The target is a DUF3221 domain-containing protein from Eubacteriales, and the sequence used may cover just one domain. Its binding site combines strands bearing hydrophobic side chains and lysines with loops that carry several aspartates.

Target sequence: MKKLLMLISIISLFTVGCTSNNSNEKGKIDIRGKVTSINIDGDNSTILVEGKLEDDTNYDEAYITITKDTKIQKYDMDDSFNSSELELGFIVEVIFEGPVKETSPAQGTAKVLKIISE

The starting binder is a 124-residue nanobody: DVQLVESGGGLVHPGGSLRLSCAASGRTSRLFQMGWFRQAPGKDREFVAAISLIDDSTYYADSVQGRFTISRDNDKNSVYLQMNSLKPEDTAVYYCAASTLLRLSSDPSDYKYWGRGTQVTVSS

Modelled complex:
């Protein structure tokens, strides 16, 4: 009786503390890394981005679909850019839109892609 | 280039509320986050709250979480800080800031553009 009650109390303490913090999220970038592959298929492009998992990123490797609706920003420039300006070796930051397929590499659609280094 | 203009500051009693506004103008298409910092006399500028202009994700300093709410208009480059349950320690100049970084940040060095500030005084 006494040993069972202590086990239940310990398990309850570990499970209760982790579920209710939904209003204070530190900003996340889905992936930061190098463009290592570019494939153009009709109206869309697919790129492979490879990098390190960092404190502010969700993925270290992803196939990323770029659509006509993707915002592409080069550095801090105020001009519009399109996928034809992407090159192998660029370092990019990406925020996905919609569901991400949790494969290895991950698969997502870019909402915003920012070129941060060439 | 980018201008940020704060409004809504003033004097309130402890427990009161204020709503700050910040309007961004100029070359705003490169802004990906906006936030609020504050500076009390004799203290360093401290982070209050930030919001992503991409997906509306938010981040708050521990000292204001649950009392302050950051929000924005999707059709405008304006952000708001609803400040409830105000305390004397919230007395400061509040600065609007904007960043070209995709990540939300609490580090003032990550913010490229700053407003002139608006005074908030919480006093009995």
């Amino acid at each position: 009786m006494k040993k069972l009650l202590m086990l239940i109390s310990i398990i309850s303490l570990f499970t209760v503390g982790c579920t209710s913090n939904n209003s204070n999220e530190k900003g996340k970038i889905d992936i930061r890394g190098k463009v290592t592959s570019i494939n153009i298929d009709g109206d869309n492009s697919t790129i492979l981005v490879e990098g390190k998992l960092e404190d502010d990123t969700n993925y270290d490797e992803a196939y990323i679909t770029i659509t006509k609706d993707t915002k592409i920003q080069k550095y801090d420039m105020d001009d519009s850019f399109n996928s034809s300006e992407l090159e192998l070796g660029f370092i990019v930051e990406v925020i996905f839109e919609g569901p991400v397929k949790e494969t290895s590499p991950a698969q997502g659609t870019a909402k915003v892609l920012k070129i941060i280094s060439e | 280039d980018v201008q940020l203009v704060e409004s809504g500051g003033g004097l309130v009693h402890p427990g009161g509320s204020l709503r700050l506004s910040c309007a961004a103008s100029g070359r705003t298409s490169r802004l990906f986050q906006m936030g609020w910092f504050r500076q009390a006399p004799g203290k360093d500028r401290e982070f209050v709250a930030a919001i992503s202009l991409i997906d509306d994700s938010t981040y708050y300093a521990d000292s204001v979480q649950g009392r302050f709410t950051i929000s924005r208009d999707n059709d405008k480059n304006s952000v708001y800080l609803q400040m409830n349950s105000l305390k004397p320690e919230d007395t400061a100049v509040y600065y609007c800031a904007a960043s070209t970084l995709l990540r939300l940040s609490s580090d003032p060095s990550d913010y490229k553009y700053w407003g002139r500030g608006t005074q908030v005084t919480v006093s009995s």

Residues are numbered sequentially along each chain, not by an antibody scheme. All structures and outcomes here come from computational prediction, not from experiment. Each variant is compared with the parent sequence, meaning the best design up to that point.

## Variant 1: R30I + L101M

With R30I + L101M, the modelled interface improves greatly. In CDR1, Arg30 lies against the target's Asp76 and hydrogen-bonds to its backbone. Ile30 instead rests against both Asp76 and Asp78, while the binder's Arg27 takes over the backbone bond. CDR3 position 101 only grazes the target's Lys114, as leucine or methionine. The CDR1 rearrangement is thus the likelier cause, though the mutations are not separated. Both enter the parent sequence.

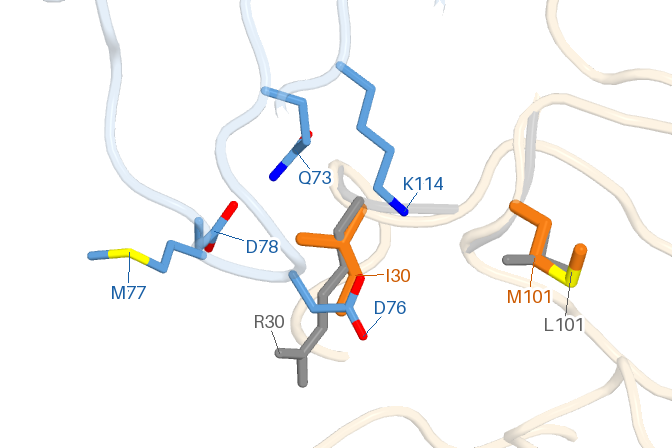
R30I + L101M near the target's Asp76, Asp78 and Lys114, with old side chains in gray, new ones in orange and target residues in blue. Throughout, dashed lines are the polar contacts of just the one model drawn; the text goes by what most predictions agree on, which may be fewer bonds.

## Variant 2: S29R + Y59H

S29R + Y59H is a far poorer predicted binder and is discarded. Ser29 in CDR1 hydrogen-bonds to the target's Asp78 and, through its backbone, to Lys71, while Tyr59 in CDR2 covers the target's Asn24 to Lys26. The variant has no reliable placement. Arginine may be too long for the serine's niche, or histidine may cover the loop less well.

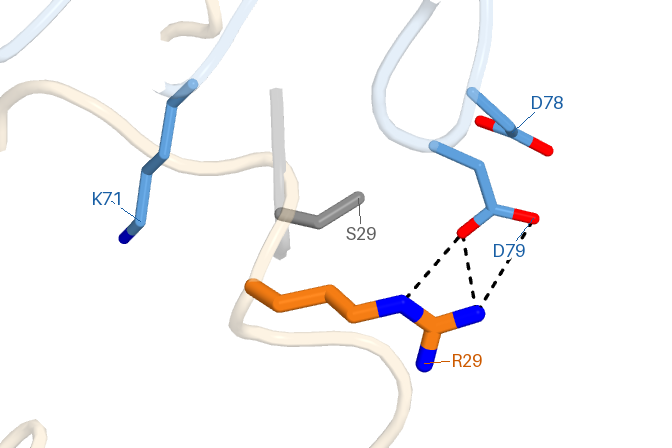
S29R beside the target's Lys71, Asp78 and Asp79.

## Variant 3: I54V + T100R

The modelled interface deteriorates sharply with I54V + T100R, so neither is kept. CDR2's Ile54 sits against the target's Ile95, Lys111 and Val112. CDR3's Thr100 hydrogen-bonds to the target's Asp76 and, by its backbone, to Lys114. No dependable complex emerges. Valine might underfill the hydrophobic patch, and arginine cannot reproduce threonine's short-reaching hydroxyl.

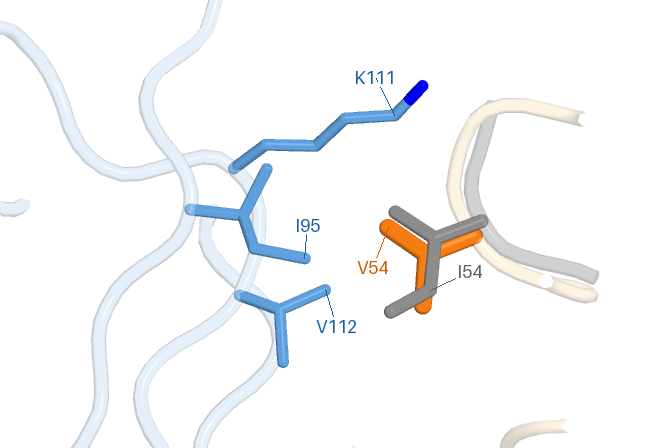
I54V with the target's Ile95, Lys111 and Val112.

## Variant 4: S29Y + R103A

S29Y + R103A is expected to be a much weaker binder and is dropped. In the parent, CDR3's Arg103 touches the target's Ile29 and forms a salt bridge with Asp56, which alanine cannot do. Tyrosine keeps a hydroxyl at binder position 29, but far from where serine presents it to the target's Asp78. The binding mode becomes uncertain, and either mutation could be responsible.

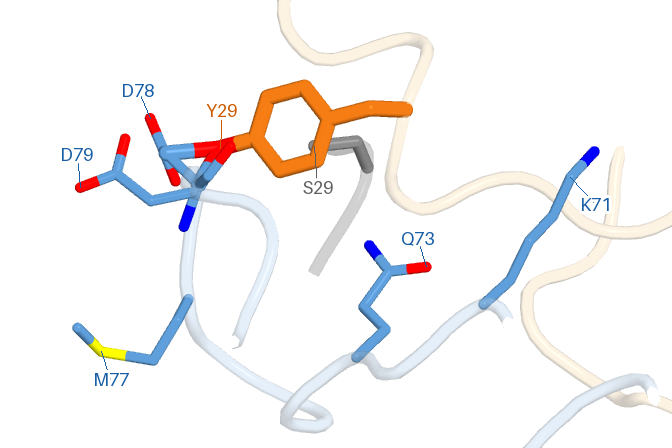
S29Y among the target's Lys71, Gln73 and Asp78.

## Variant 5: F32Y + Y59K + T100I + L102A

F32Y + Y59K + T100I + L102A yields a much poorer predicted binder, leaving the parent unchanged. CDR3's Leu102 nestles among the target's Ile29, Glu93, Ile95, Val112 and Lys114, and CDR1's Phe32 meets Lys71, Gln73 and Val112. Alanine would leave much of the leucine's space empty, while the other mutations add a hydroxyl to Phe32 and remove Thr100's hydroxyl and Tyr59's ring. Without a trustworthy pose, blame cannot be divided.

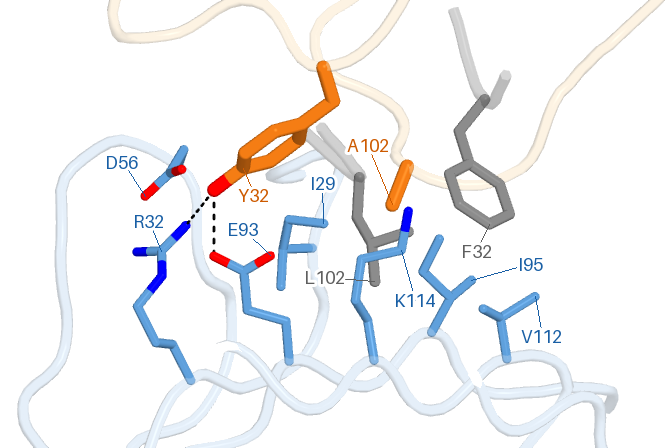
L102A and F32Y with target residues including Ile29, Ile95, Val112 and Lys114.

## Variant 6: I54E + L102H

Under I54E + L102H, the modelled interface deteriorates badly, and the variant is set aside. The binder's Ile54 and Leu102 share the target's Ile95 and Val112 as partners. Polar side chains are costly to bury against such a surface, which may explain why the nanobody finds no convincing position.

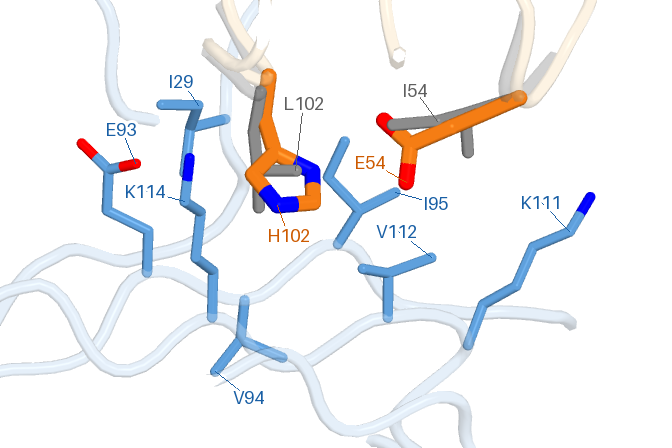
L102H and I54E laid onto the earlier design's pose, near the target's Ile95, Lys111 and Val112.

## Variant 7: I54N + T58S + M101E + L102D

I54N + T58S + M101E + L102D is expected to bind far more weakly and is not retained. The binder's Thr58 and Met101 only skim the target, so the changes at 54 and 102 are the stronger suspects. Both put polar groups on the hydrophobic patch, and Asp102 could also repel the target's Glu93. No reliable structure is available to check this.

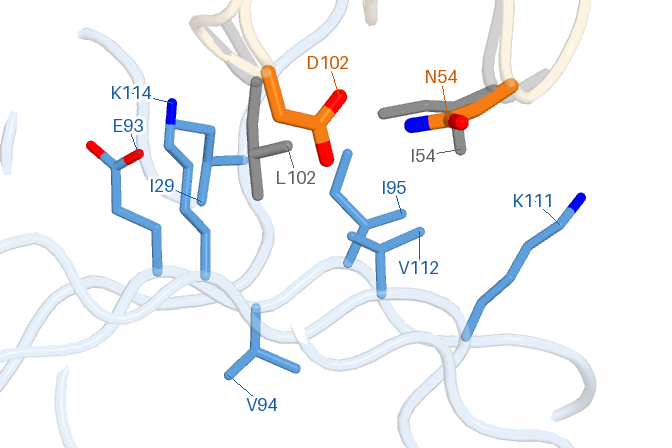
L102D and I54N superimposed on the earlier design's pose, with the target's Glu93, Ile95 and Val112.

## Variant 8: I30R + S57T

I30R + S57T makes a far poorer predicted binder, so the parent stands. The restored Arg30 forms a salt bridge with the target's Asp78 and reclaims the bond to the Asp76 backbone, which the binder's Arg27 loses. Thr57 in CDR2 merely brushes the target's Glu25, where serine has no steady contact. Together with variant 1, this suggests that isoleucine suits position 30 better than arginine, despite the acidic surroundings.

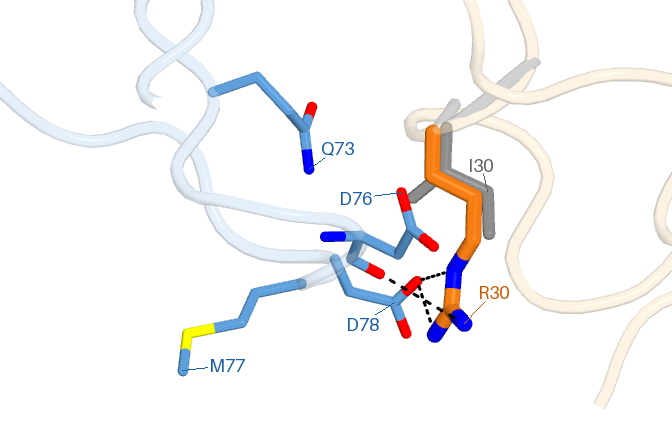
I30R next to the target's Asp76, Met77 and Asp78.

## Variant 9: T100V + L102P

The modelled interface is much worse with T100V + L102P, and both are rejected. Valine matches Thr100's shape but lacks the hydroxyl that bonds to the target's Asp76. Proline has less reach than Leu102 toward the target's Ile95 and Val112, and it constrains the CDR3 backbone. Either could account for the lack of a settled pose.

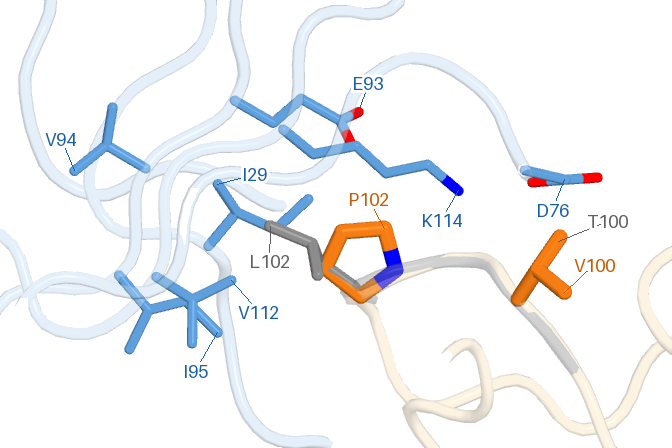
L102P and T100V placed on the earlier design's pose, by the target's Asp76, Ile95 and Val112.

## Variant 10: L53W + T58D + S105G + S106T

L53W + T58D + S105G + S106T is a better predicted binder and becomes the parent sequence. None of the new residues, in CDR2 and CDR3, touches the target steadily. Ser106's hydrogen bond to the target's Lys26 disappears, as do Thr58's and Tyr59's contacts with Asn24 and Glu25 and framework Tyr60's backbone bond to Asn24. The contacts do not explain the gain, but they suggest that this grip on the target's loop is dispensable.

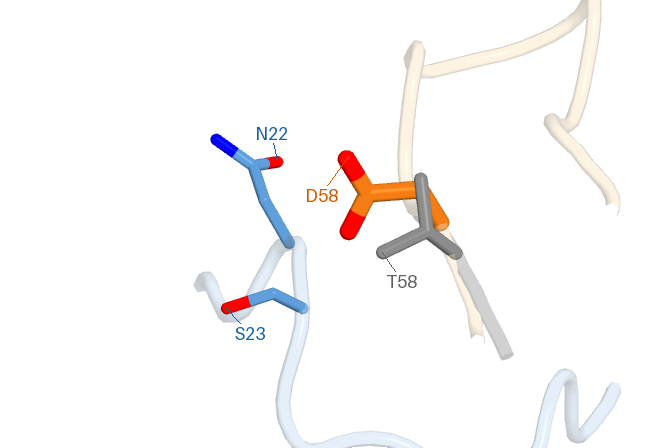
T58D near the target's Asn22 and Ser23.

## Variant 11: D58T + L104V

The modelled interface improves with D58T + L104V, and both are carried forward. The pose shifts, and the restored Thr58 lightly touches the target's Thr19. CDR3's Val104 only grazes the target's Gly27, losing Leu104's backbone hydrogen bond to it, while the binder's Tyr59 settles against that glycine. The benefit may come from the overall repositioning more than from either side chain.

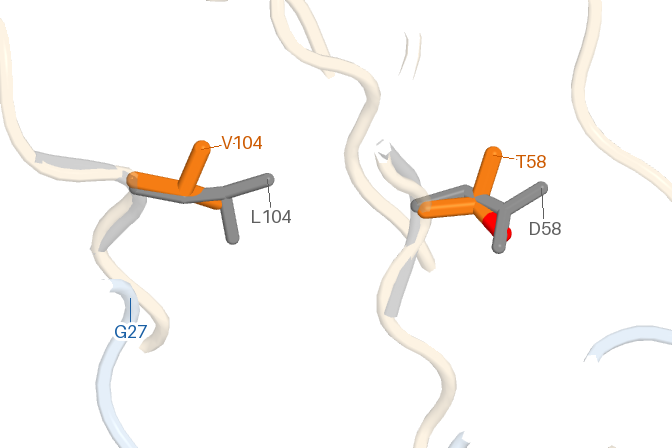
D58T + L104V by the target's Gly27, with the old binder laid onto the new pose.

## Variant 12: S29D + I30V

S29D + I30V is expected to be a much weaker binder and is not adopted. The binder's Asp29 keeps the backbone bond to the target's Lys71, but the hydrogen bond to Asp78 gives way to two negative charges side by side. Val30 still meets Asp78 but no longer reaches Asp76. Repulsion and reduced packing may both contribute.

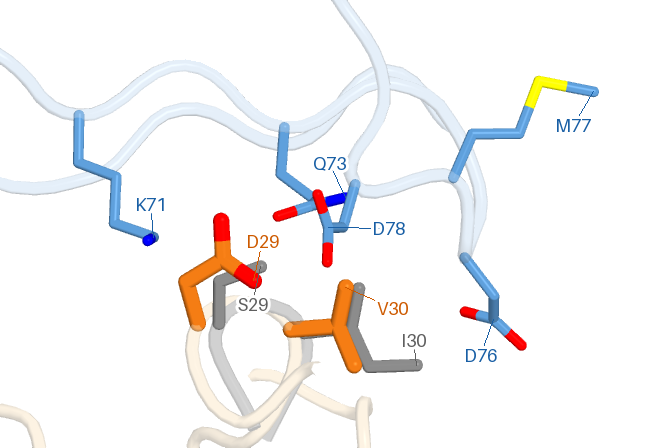
I30V and S29D facing the target's Lys71, Asp76 and Asp78.

## Variant 13: T58A + R103H

With T58A + R103H, the modelled interface deteriorates steeply, and the parent is kept. His103 lies along the target's Gly27, Lys28 and Ile29, but offers Asp56 only a hydrogen bond in place of Arg103's salt bridge. Ala58 gains a backbone bond to the target's Asn21. The lost charge pair plausibly outweighs both this bond and the relief from having arginine near the target's Lys26.

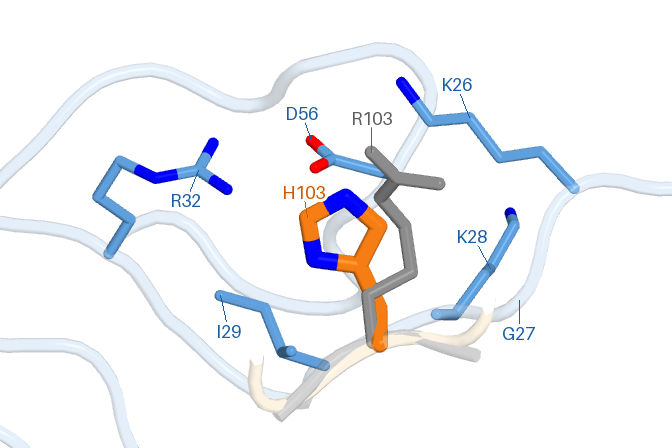
R103H with the target's Lys26, Gly27, Ile29 and Asp56.

## Variant 14: R103Q + T106Y

R103Q + T106Y proves a far poorer predicted binder and is left behind. Glutamine is long and polar but has no charge to pair with the target's Asp56. Tyrosine adds bulk where Thr106 just brushes the target's Ser23. The pose is unresolved, but the result fits the earlier losses on replacing Arg103.

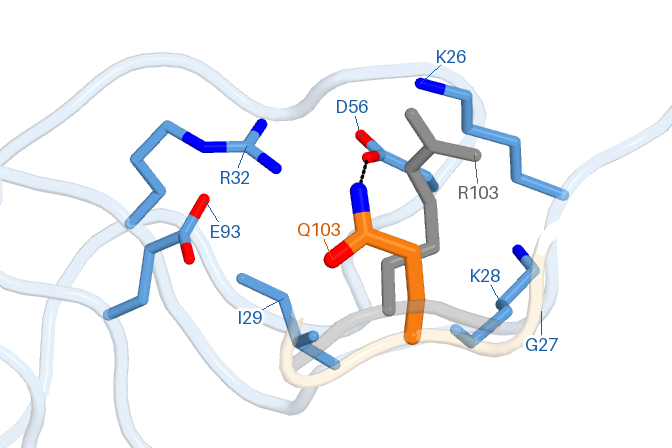
R103Q amid the target's Lys26, Gly27 and Asp56.

## Variant 15: Y59Q + M101W

For Y59Q + M101W, expected binding is much weaker, so the parent carries on. Glutamine removes the flat ring that Tyr59 lays on the target's Gly27, and tryptophan may crowd CDR3 where Met101 skirts the target's Lys114. With no credible complex, both explanations remain tentative.

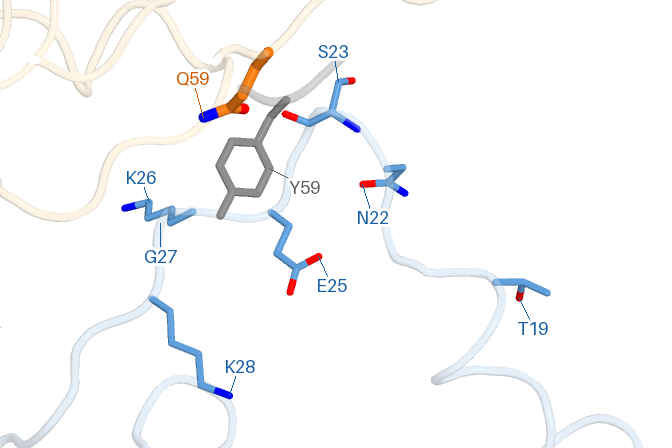
Y59Q alongside the target's Glu25, Lys26 and Gly27.

## Variant 16: T100R + K112N

T100R + K112N causes the modelled interface to deteriorate heavily and is discarded. Arg100 still touches the target's Asp76 and keeps the backbone bond to Lys114, but loses threonine's hydrogen bond to Asp76. In CDR3, Asn112 gives up Lys112's salt bridge to that same aspartate. The binder's Ser29 also lets go of Asp78, and Ile30 of Asp76, suggesting that the contacts around this acidic loop support one another.

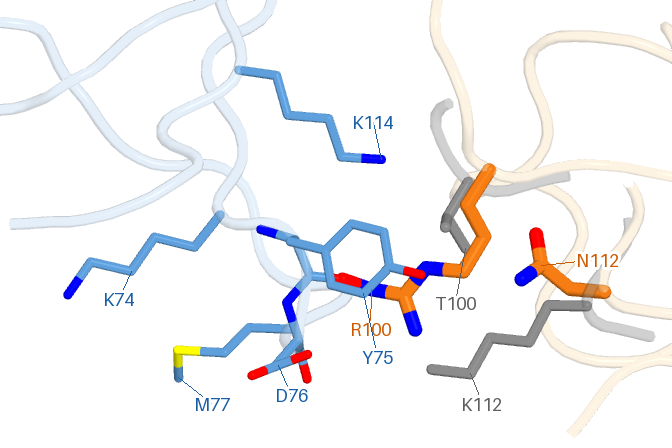
T100R + K112N around the target's Asp76 and Lys114.

## What the target favors

The best design is variant 11, which differs from the start by R30I + L53W + L101M + L104V + S105G + S106T. It is a far better predicted binder, with a confidently modelled interface.

Final sequence: DVQLVESGGGLVHPGGSLRLSCAASGRTSILFQMGWFRQAPGKDREFVAAISWIDDSTYYADSVQGRFTISRDNDKNSVYLQMNSLKPEDTAVYYCAASTMLRVGTDPSDYKYWGRGTQVTVSS

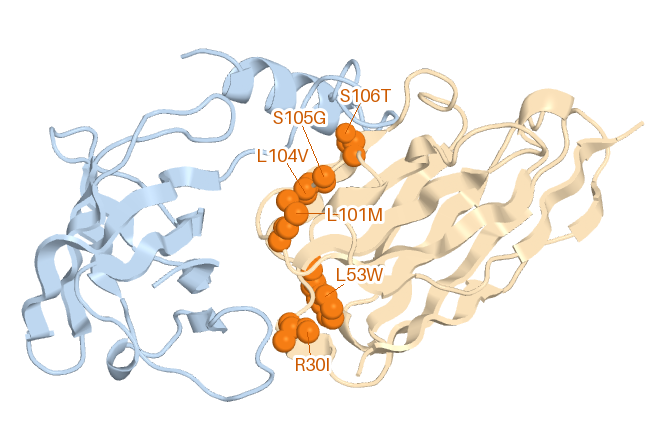
The final complex, with the target in pale blue, the binder in pale orange and side chains that differ from the start as orange spheres.

Every variant combines mutations, so preferences at individual positions are inferences. The predictions favor a hydrophobic center, with the binder's Ile54 and Leu102 on the target's Ile95 and Val112 and the binder's Phe32 alongside.

At the target's Asp76 and Asp78, they favor small hydroxyl side chains at binder positions 29 and 100, isoleucine at 30, and the positively charged Arg27 and Lys112. Elsewhere, the binder's Arg103 pairs with the target's Asp56, and its aromatic Tyr59 covers Gly27. Binder positions 53, 58 and 104 to 106 appear more adaptable.

The predictions argue against smaller or polar residues at 54 and 102, bulk or negative charge at 29, replacing Thr100, and losing the charge at 103 or 112. Adding arginine at 29, 30 or 100 is also disfavored, even though each faces an aspartate on the target.